# A nanobody against UPF0102 protein H8K20_05310

The target is UPF0102 protein H8K20_05310 from Oscillospiraceae.

Target sequence: MKPMSGILGEVYAARFLRDRGYSLRAANFGCRFGELDIVASPSEQDDLLAVVEVKARLEGSMLRPIEAVTAQKVERIKLATRVYLQAAGLKDVQLRFDVIEVWLNEQFEVTRVEHLPNAYT

Starting nanobody, numbered sequentially along the chain: QVQLVESGGGLVQAGGSLRLSCAASGIENPFYQAAWYRQDPGKQRALVARILRTGSALYDDSVKGRFTISRDNAKNTVHLQMNSLKPEDTAVYYCNAQGWNSLKSYWGQGTQVTVSS

The predicted pose of the binder on its target:
Amino acid sequence: MKPMSGILGEVYAARFLRDRGYSLRAANFGCRFGELDIVASPSEQDDLLAVVEVKARLEGSMLRPIEAVTAQKVERIKLATRVYLQAAGLKDVQLRFDVIEVWLNEQFEVTRVEHLPNAYT
Amino acid sequence: QVQLVESGGGLVQAGGSLRLSCAASGIENPFYQAAWYRQDPGKQRALVARILRTGSALYDDSVKGRFTISRDNAKNTVHLQMNSLKPEDTAVYYCNAQGWNSLKSYWGQGTQVTVSS
Repeated sequence: MKPMSGILGEVYAARFLRDRGYSLRAANFGCRFGELDIVASPSEQDDLLAVVEVKARLEGSMLRPIEAVTAQKVERIKLATRVYLQAAGLKDVQLRFDVIEVWLNEQFEVTRVEHLPNAYT
Repeated sequence: QVQLVESGGGLVQAGGSLRLSCAASGIENPFYQAAWYRQDPGKQRALVARILRTGSALYDDSVKGRFTISRDNAKNTVHLQMNSLKPEDTAVYYCNAQGWNSLKSYWGQGTQVTVSS
């Protein structure tokens, strides 16, 4: 069972992207290699896919530095992306791997959202 | 074993041109996507331009109209034509390529570009 902060983080990240003109193509895409939180395209670039990893955190818990996506996680995201491209019938699109960080207070209200385009390759 | 070998860097006066080249071996031909990144001292690598095997390209806003990324699929090479160079273009430039099967990323050694006023 995914914690509430993780669930809401993904919902708020999707809203953040929609508000900035992104078309959302997939959410919580899973396969045998891993899972993709959000797949989206900017409004003027249908040939660009942003594969977005969402990191959600409750404020008022232990404060920690923002951590990079691990090499193991990057491998799993890339394999899952490859599966997604095949399932969606997409071959020749630009791939961008992003991170969105979402901070929630104890009332599960968003206090900060940071979008890191091209966060890893 | 995968190798990316960069060439074409050097010293040039502002307003001049350079052409960077990246030759790849041991990776799928053609690359799924390839890119040039730049690195300033003490900073993380930043995307300059990216190109798909189809030739479709994307550029950082700071280089649009001045730089052109291209690829030669027969030779499995990627190029960056750098025109109207400015001192702020000074950096180490890295070639990056991804294969289709796993989207694994490979990097070259970097080539220095220095633009003097």

All structures and binding effects here come from computation rather than measurement.

## The CDR loops against the target's helix and strand

What does Leu103Val do to the starting design, the first incumbent?

Prediction: Binding is much weaker. In CDR3, Leu103 packs against target Lys78, Thr81 and Leu95, and its backbone hydrogen-bonds to Lys78. With valine, no reliable complex emerges. The shorter, beta-branched side chain probably cannot fill the space between helix and strand.

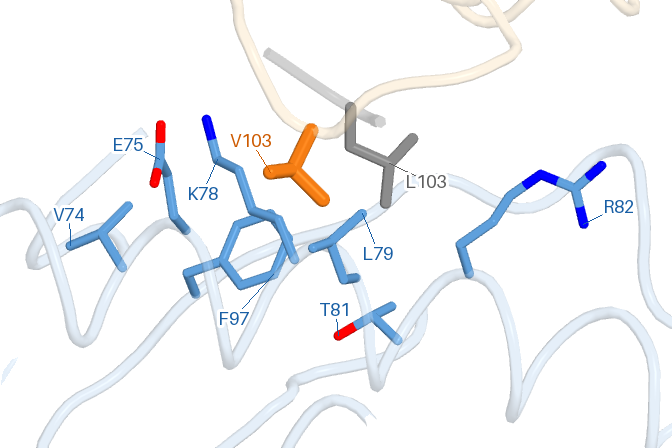
Leu103Val overlaid on the incumbent's pose near target Lys78, Thr81 and Arg82, with the old side chain gray, the new one orange and target residues blue. In every panel, a dashed line is a polar contact in that particular model; the discussion ignores those that don't recur across predictions.

How does Leu52Phe + Asn101Ser fare?

Prediction: It greatly underperforms in silico, with no dependable binding position. CDR2's Leu52 lies against target Asp92, Val93 and Gln94, while CDR3's Asn101 only grazes target Arg82. A rigid ring may crowd position 52, although either replacement could be responsible.

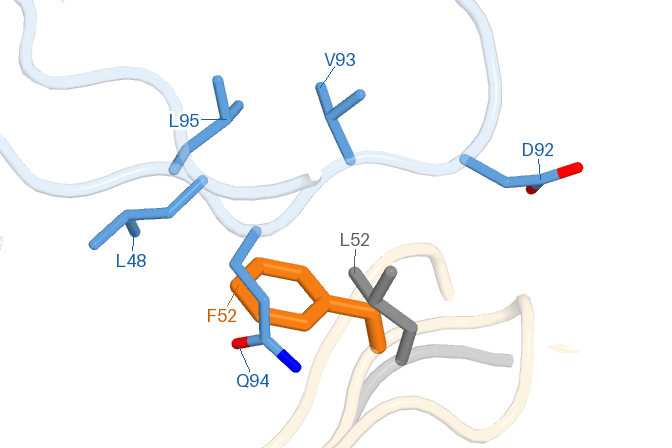
Leu52Phe overlaid beside target Asp92, Val93 and Gln94.

What follows from Gln33Met + Ile51Gln + Lys104Ser?

Prediction: Computed affinity falls sharply, and the pose becomes uncertain. CDR1's Gln33 hydrogen-bonds to the backbone of target Leu95, which methionine's side chain is poorly equipped to do. Ile51 and Lys104 hardly reach the target, but their effects cannot be separated out.

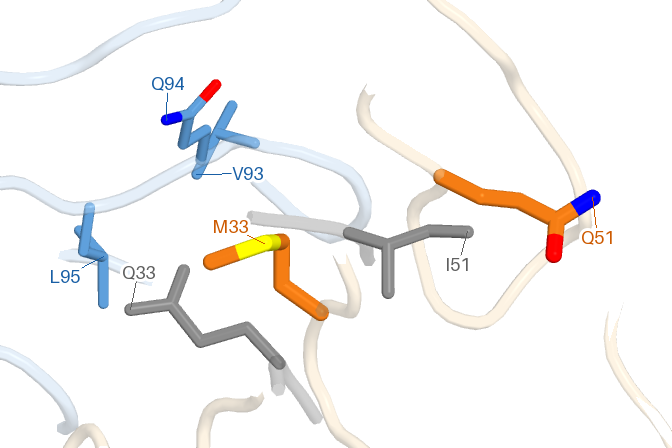
Gln33Met and Ile51Gln near target Val93, Gln94 and Leu95.

What is the effect of Tyr32Glu + Ala57Val + Leu103Thr?

Prediction: The combination is computed to be highly unfavorable and finds no settled pose. CDR1's Tyr32 packs on target Leu95 and hydrogen-bonds to the backbone of Val93; glutamate trades its ring for a charge. Threonine shortens position 103 as valine did, while Ala57 is peripheral.

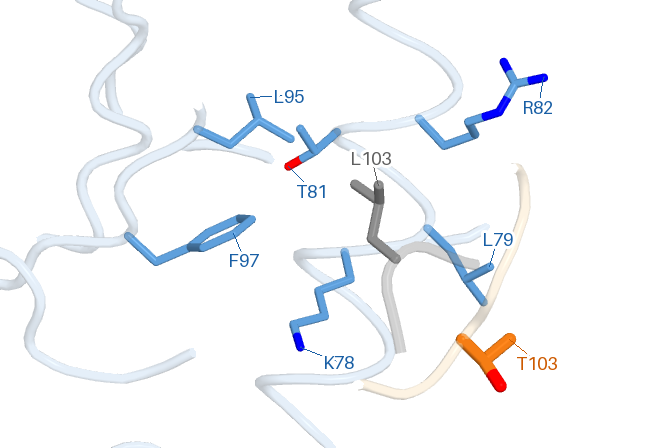
Leu103Thr overlaid near target Lys78, Thr81 and Leu95.

How does Tyr32Glu + Gln98Tyr compare?

Prediction: Binding is far weaker, with no trustworthy complex. CDR3's Gln98 only brushes target Lys78, Phe97 and Thr121. Losing the ring at 32 is the likelier cause, though added bulk at 98 may contribute.

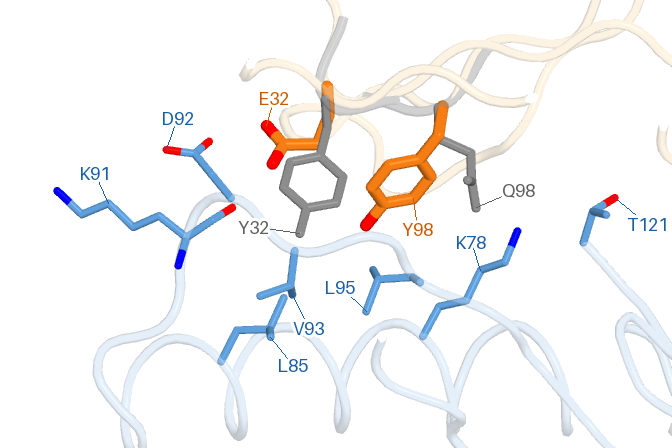
Tyr32Glu and Gln98Tyr overlaid near target Lys78, Val93, Leu95 and Thr121.

What happens with Ser56Tyr + Leu103Trp?

Prediction: The pair is predicted to be severely damaging, leaving the binder's placement unresolved. CDR2's Ser56 makes a backbone hydrogen bond to target Gln94. Both positions gain large rings, and either site may lack room.

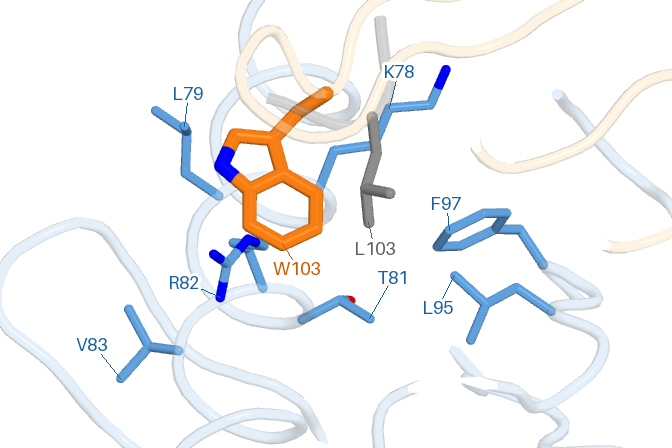
Leu103Trp overlaid near target Lys78, Thr81, Arg82 and Leu95.

What does Tyr32Phe + Ser56Asp + Ser102Thr do?

Prediction: Computed affinity drops steeply, and no clear pose remains. Phenylalanine keeps the ring at 32 but lacks a hydrogen-bonding group. Aspartate at 56 may be repelled by nearby target Asp47, while Ser102 only skims the target's helix. No single cause is isolated.

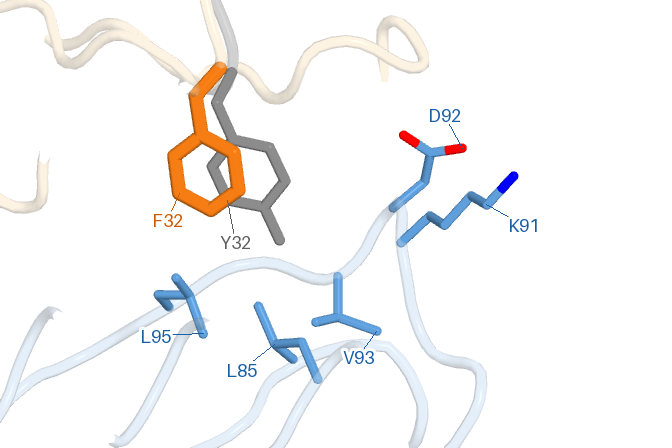
Tyr32Phe overlaid near target Leu85, Val93 and Leu95.

## Around the target's Asp92 loop and its neighboring surfaces

How does Arg53Thr + Thr54Asp + Ser105Glu perform?

Prediction: It underperforms badly in silico, without a credible complex. In CDR2, Arg53 forms a salt bridge with target Asp92, and Thr54 packs against the same residue. Removing the positive charge and adding a negative one plausibly creates repulsion. Ser105 has little contact to lose.

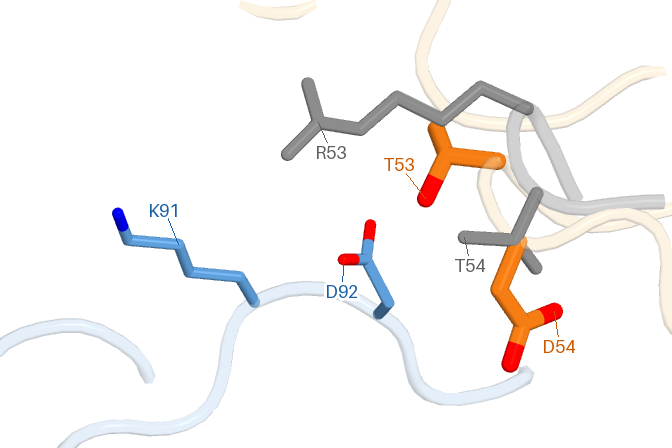
Arg53Thr and Thr54Asp overlaid beside target Lys91 and Asp92.

What comes of Leu58Ala + Trp100Ile?

Prediction: Binding is much weaker, and the docking is unreliable. Leu58 packs on target Leu48. CDR3's Trp100 covers target Arg82 and Leu85, with a backbone hydrogen bond to Arg82. Both replacements shrink nonpolar side chains, probably sacrificing packing.

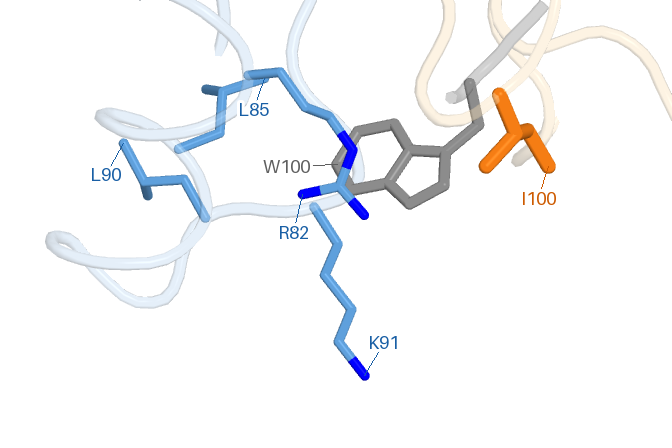
Trp100Ile overlaid near target Arg82 and Leu85.

What is expected of Leu52Ile + Leu103Tyr?

Prediction: The variant is computed to be strongly unfavorable, with no well-defined pose. Isoleucine reshapes the side chain against target Asp92 to Gln94, and tyrosine enlarges the one against the helix. Smaller and larger residues at 103 have now both accompanied losses, suggesting a close fit for leucine.

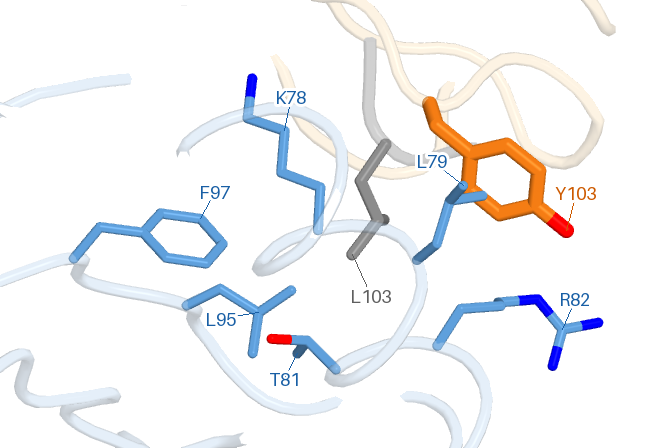
Leu103Tyr overlaid near target Lys78, Thr81 and Leu95.

What does Ser56Phe do alone?

Prediction: Computed affinity falls a long way, and the complex is no longer placed reliably. Serine's bond to target Gln94 uses the backbone, which phenylalanine also has, so the trouble is presumably a bulky ring in a polar spot.

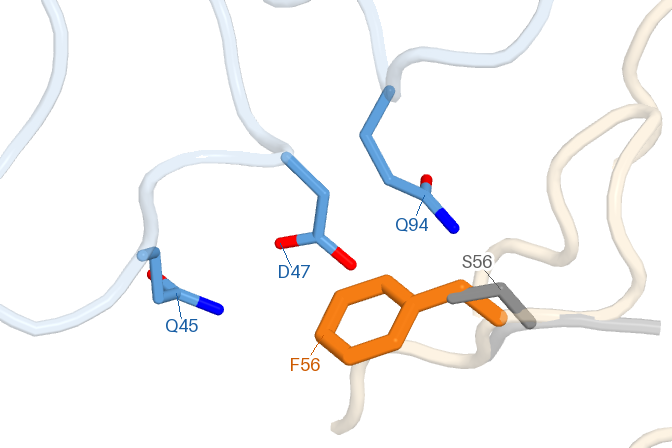
Ser56Phe overlaid near target Gln45, Asp47 and Gln94.

How does Gln33His + Ser102Phe fare?

Prediction: It is predicted to be very damaging and yields no convincing pose. Histidine may not reproduce glutamine's hydrogen bond to the target Leu95 backbone. Alternatively, phenylalanine may crowd target Lys78 and Leu79, which serine only grazes.

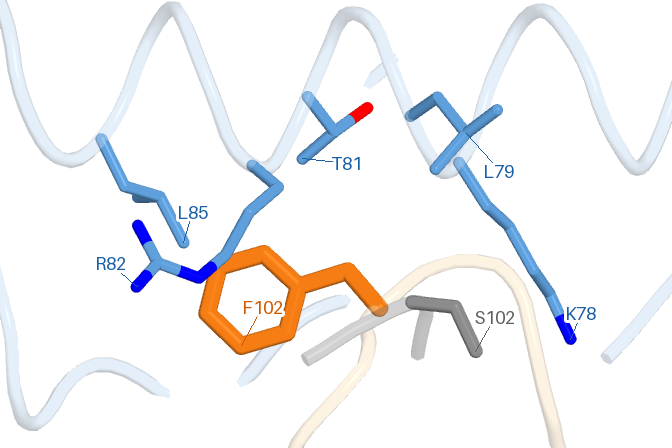
Ser102Phe overlaid near target Lys78, Leu79 and Arg82.

What results from Arg50Leu + Gln98Glu + Ser105Asp?

Prediction: Binding is far weaker, with the arrangement left uncertain. CDR2's Arg50 hydrogen-bonds to target Gln94 and Asn118, which leucine's side chain cannot do. The two new acids may also matter, sitting near the target's C-terminal Thr121.

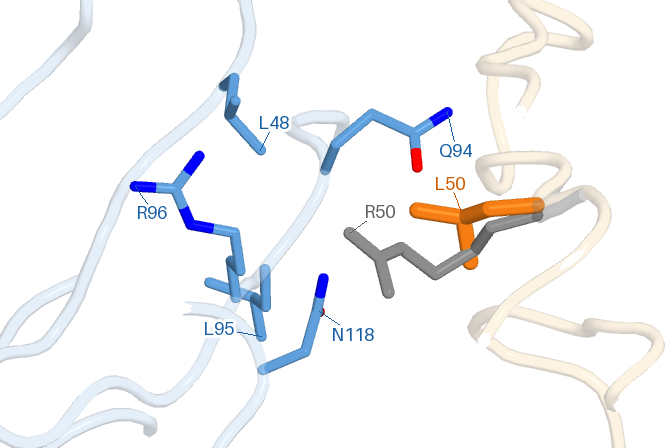
Arg50Leu overlaid near target Gln94 and Asn118.

## CDR3 at Arg82 and CDR2 along Gln94

What is the effect of Asn101Leu?

Prediction: Binding is stronger, and this variant becomes the incumbent. Leucine, like asparagine, only brushes target Arg82, so its own contacts do not explain the gain. Elsewhere, Tyr32 gains packing on target Arg82, Arg50 on Gln94 and Ser105 on Thr121, while Arg53 and Thr54 lose their hold on target Asp92. The binder may sit slightly differently.

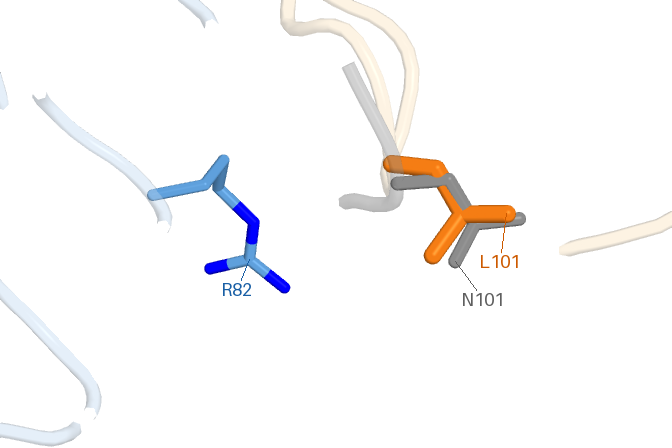
Asn101Leu beside target Arg82.

What does Leu52Arg do to this incumbent?

Prediction: Computed affinity plunges, and no reliable pose is found. Although arginine could in principle pair with target Asp92, its long, charged side chain probably fits poorly where leucine lies against Asp92, Val93 and Gln94.

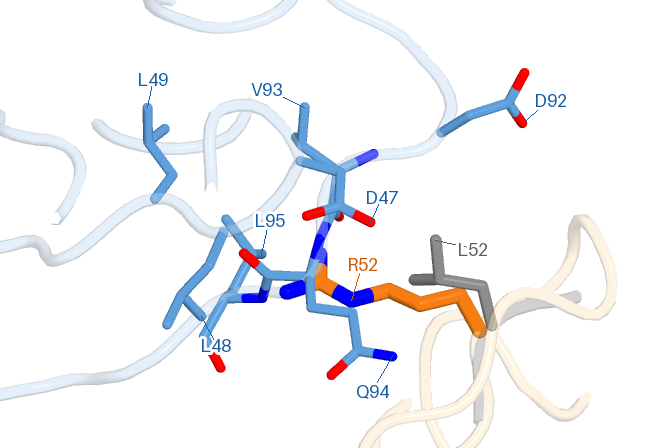
Leu52Arg overlaid near target Asp92, Val93 and Gln94.

How does Ala57Glu + Leu58Ile + Gln98Leu compare?

Prediction: It underperforms in silico, so the incumbent stays. In the incumbent, Gln98 hydrogen-bonds to the backbone of target Thr121; leucine loses that bond and makes only glancing contacts. Ile58 keeps target Gln94 but loses Leu48, and Glu57 makes no lasting contact. Tyr32's packing on target Arg82 and Ser56's bond to Gln94 also go, apparently outweighing new bonds from Arg50 and Thr54.

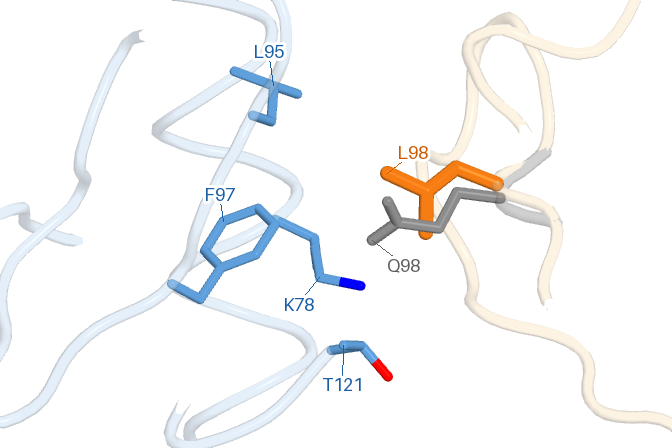
Gln98Leu near target Lys78, Leu95, Phe97 and Thr121.

What happens with Leu52Val + Leu58Phe?

Prediction: The pair is computed to be favorable and becomes the incumbent. Val52 keeps target Asp92 and Gln94 but releases Val93, while Phe58 packs on target Gln45 instead of Leu48 and Gln94. Arg53 regains its salt bridge to target Asp92, despite nearing the like-charged Lys91, and Thr54 packs on Asp92 again. Ser56 loses its backbone bond. The smaller valine may let CDR2 settle closer, but neither replacement is tested alone.

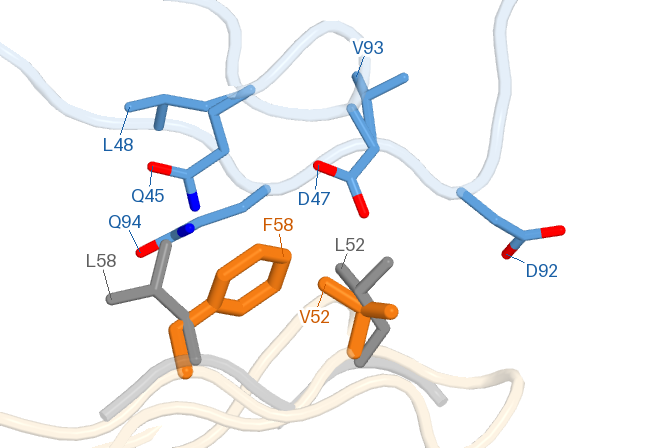
Leu52Val and Leu58Phe near target Gln45, Leu48, Asp92 and Gln94.

## CDR1 between the target's helix and strand

What follows from Tyr32Asp?

Prediction: Binding is much weaker, with no dependable complex. The incumbent's Tyr32 packs on target Arg82, Leu85, Val93 and Leu95 and hydrogen-bonds to the Val93 backbone. A short, charged side chain probably cannot cover this largely nonpolar patch, even with Arg82 nearby.

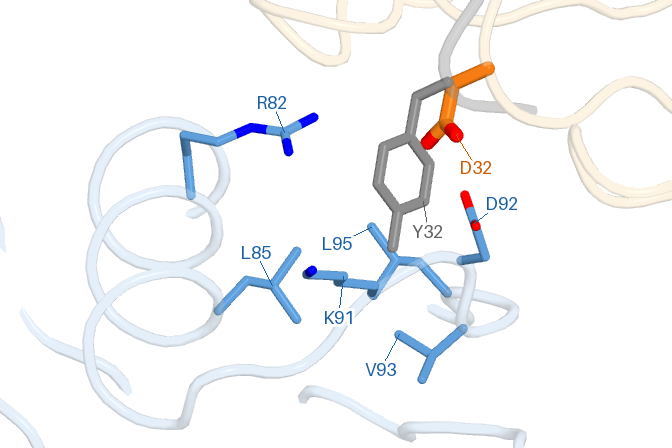
Tyr32Asp overlaid near target Arg82, Leu85, Val93 and Leu95.

How does Tyr32Trp + Phe58Leu + Asn96Gln fare?

Prediction: Computed affinity rises, and all three replacements are kept. Trp32 retains the hydrogen bond to target Val93 and the packing on Arg82, Leu85 and Leu95, while packing on Lys91 instead of Val93. CDR3's longer Gln96 packs on target Thr121, which asparagine only grazed. The restored Leu58 makes just light contacts, and Arg50 and Ser56 gain backbone bonds to target Gln94. The credit cannot be divided among the replacements.

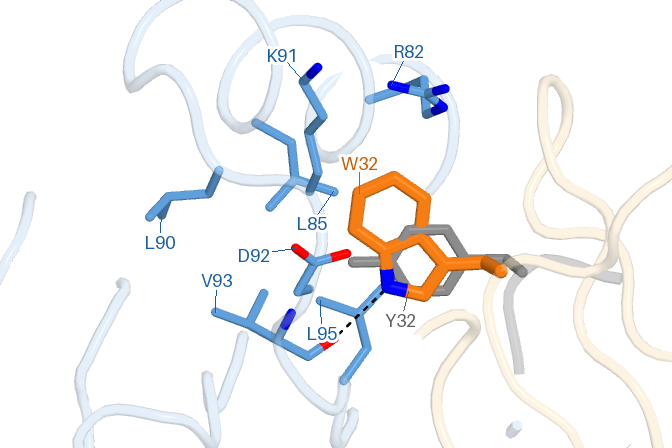
Tyr32Trp near target Arg82, Leu85, Lys91, Val93 and Leu95.

## The complete interface

The best design carries Tyr32Trp + Leu52Val + Asn96Gln + Asn101Leu. Its interface is modelled with confidence, and its predicted binding is far stronger than the starting design's.

Final sequence: QVQLVESGGGLVQAGGSLRLSCAASGIENPFWQAAWYRQDPGKQRALVARIVRTGSALYDDSVKGRFTISRDNAKNTVHLQMNSLKPEDTAVYYCQAQGWLSLKSYWGQGTQVTVSS

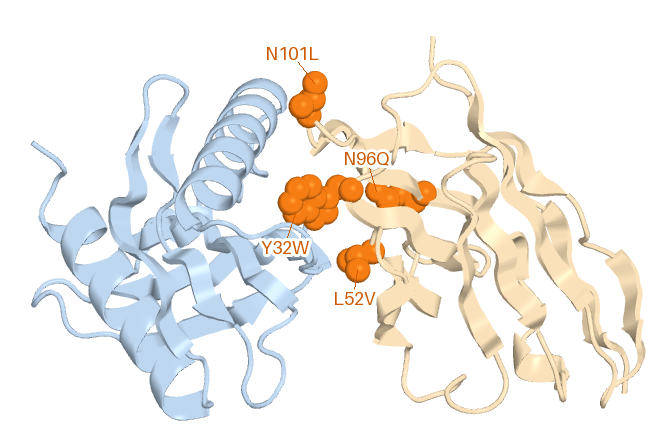
The final complex, with the target pale blue, the binder pale orange and side chains that differ from the start as orange spheres.

Against the target's helix and Leu95, the predictions favor a large, hydrogen-bonding aromatic at binder position 32 and leucine at 103, with Trp100 retained and leucine at 101. Along target Asp92 to Leu95, they favor Gln33 and Arg50 for hydrogen bonds, compact valine at 52, and Arg53 and Thr54 facing Asp92. Small, polar Ser56 bonds to target Asp47 and Gln94. Binder Gln96, Ser105 and framework Trp107 gather around target Thr121, while framework Tyr37 bonds to target Asn118.

Single replacements argue most directly against aspartate at 32, arginine at 52, phenylalanine at 56 and valine at 103. Combined replacements suggest, less firmly, avoiding rings at 52 and 103, acids beside target Asp92, and the loss of Gln33 or Arg50.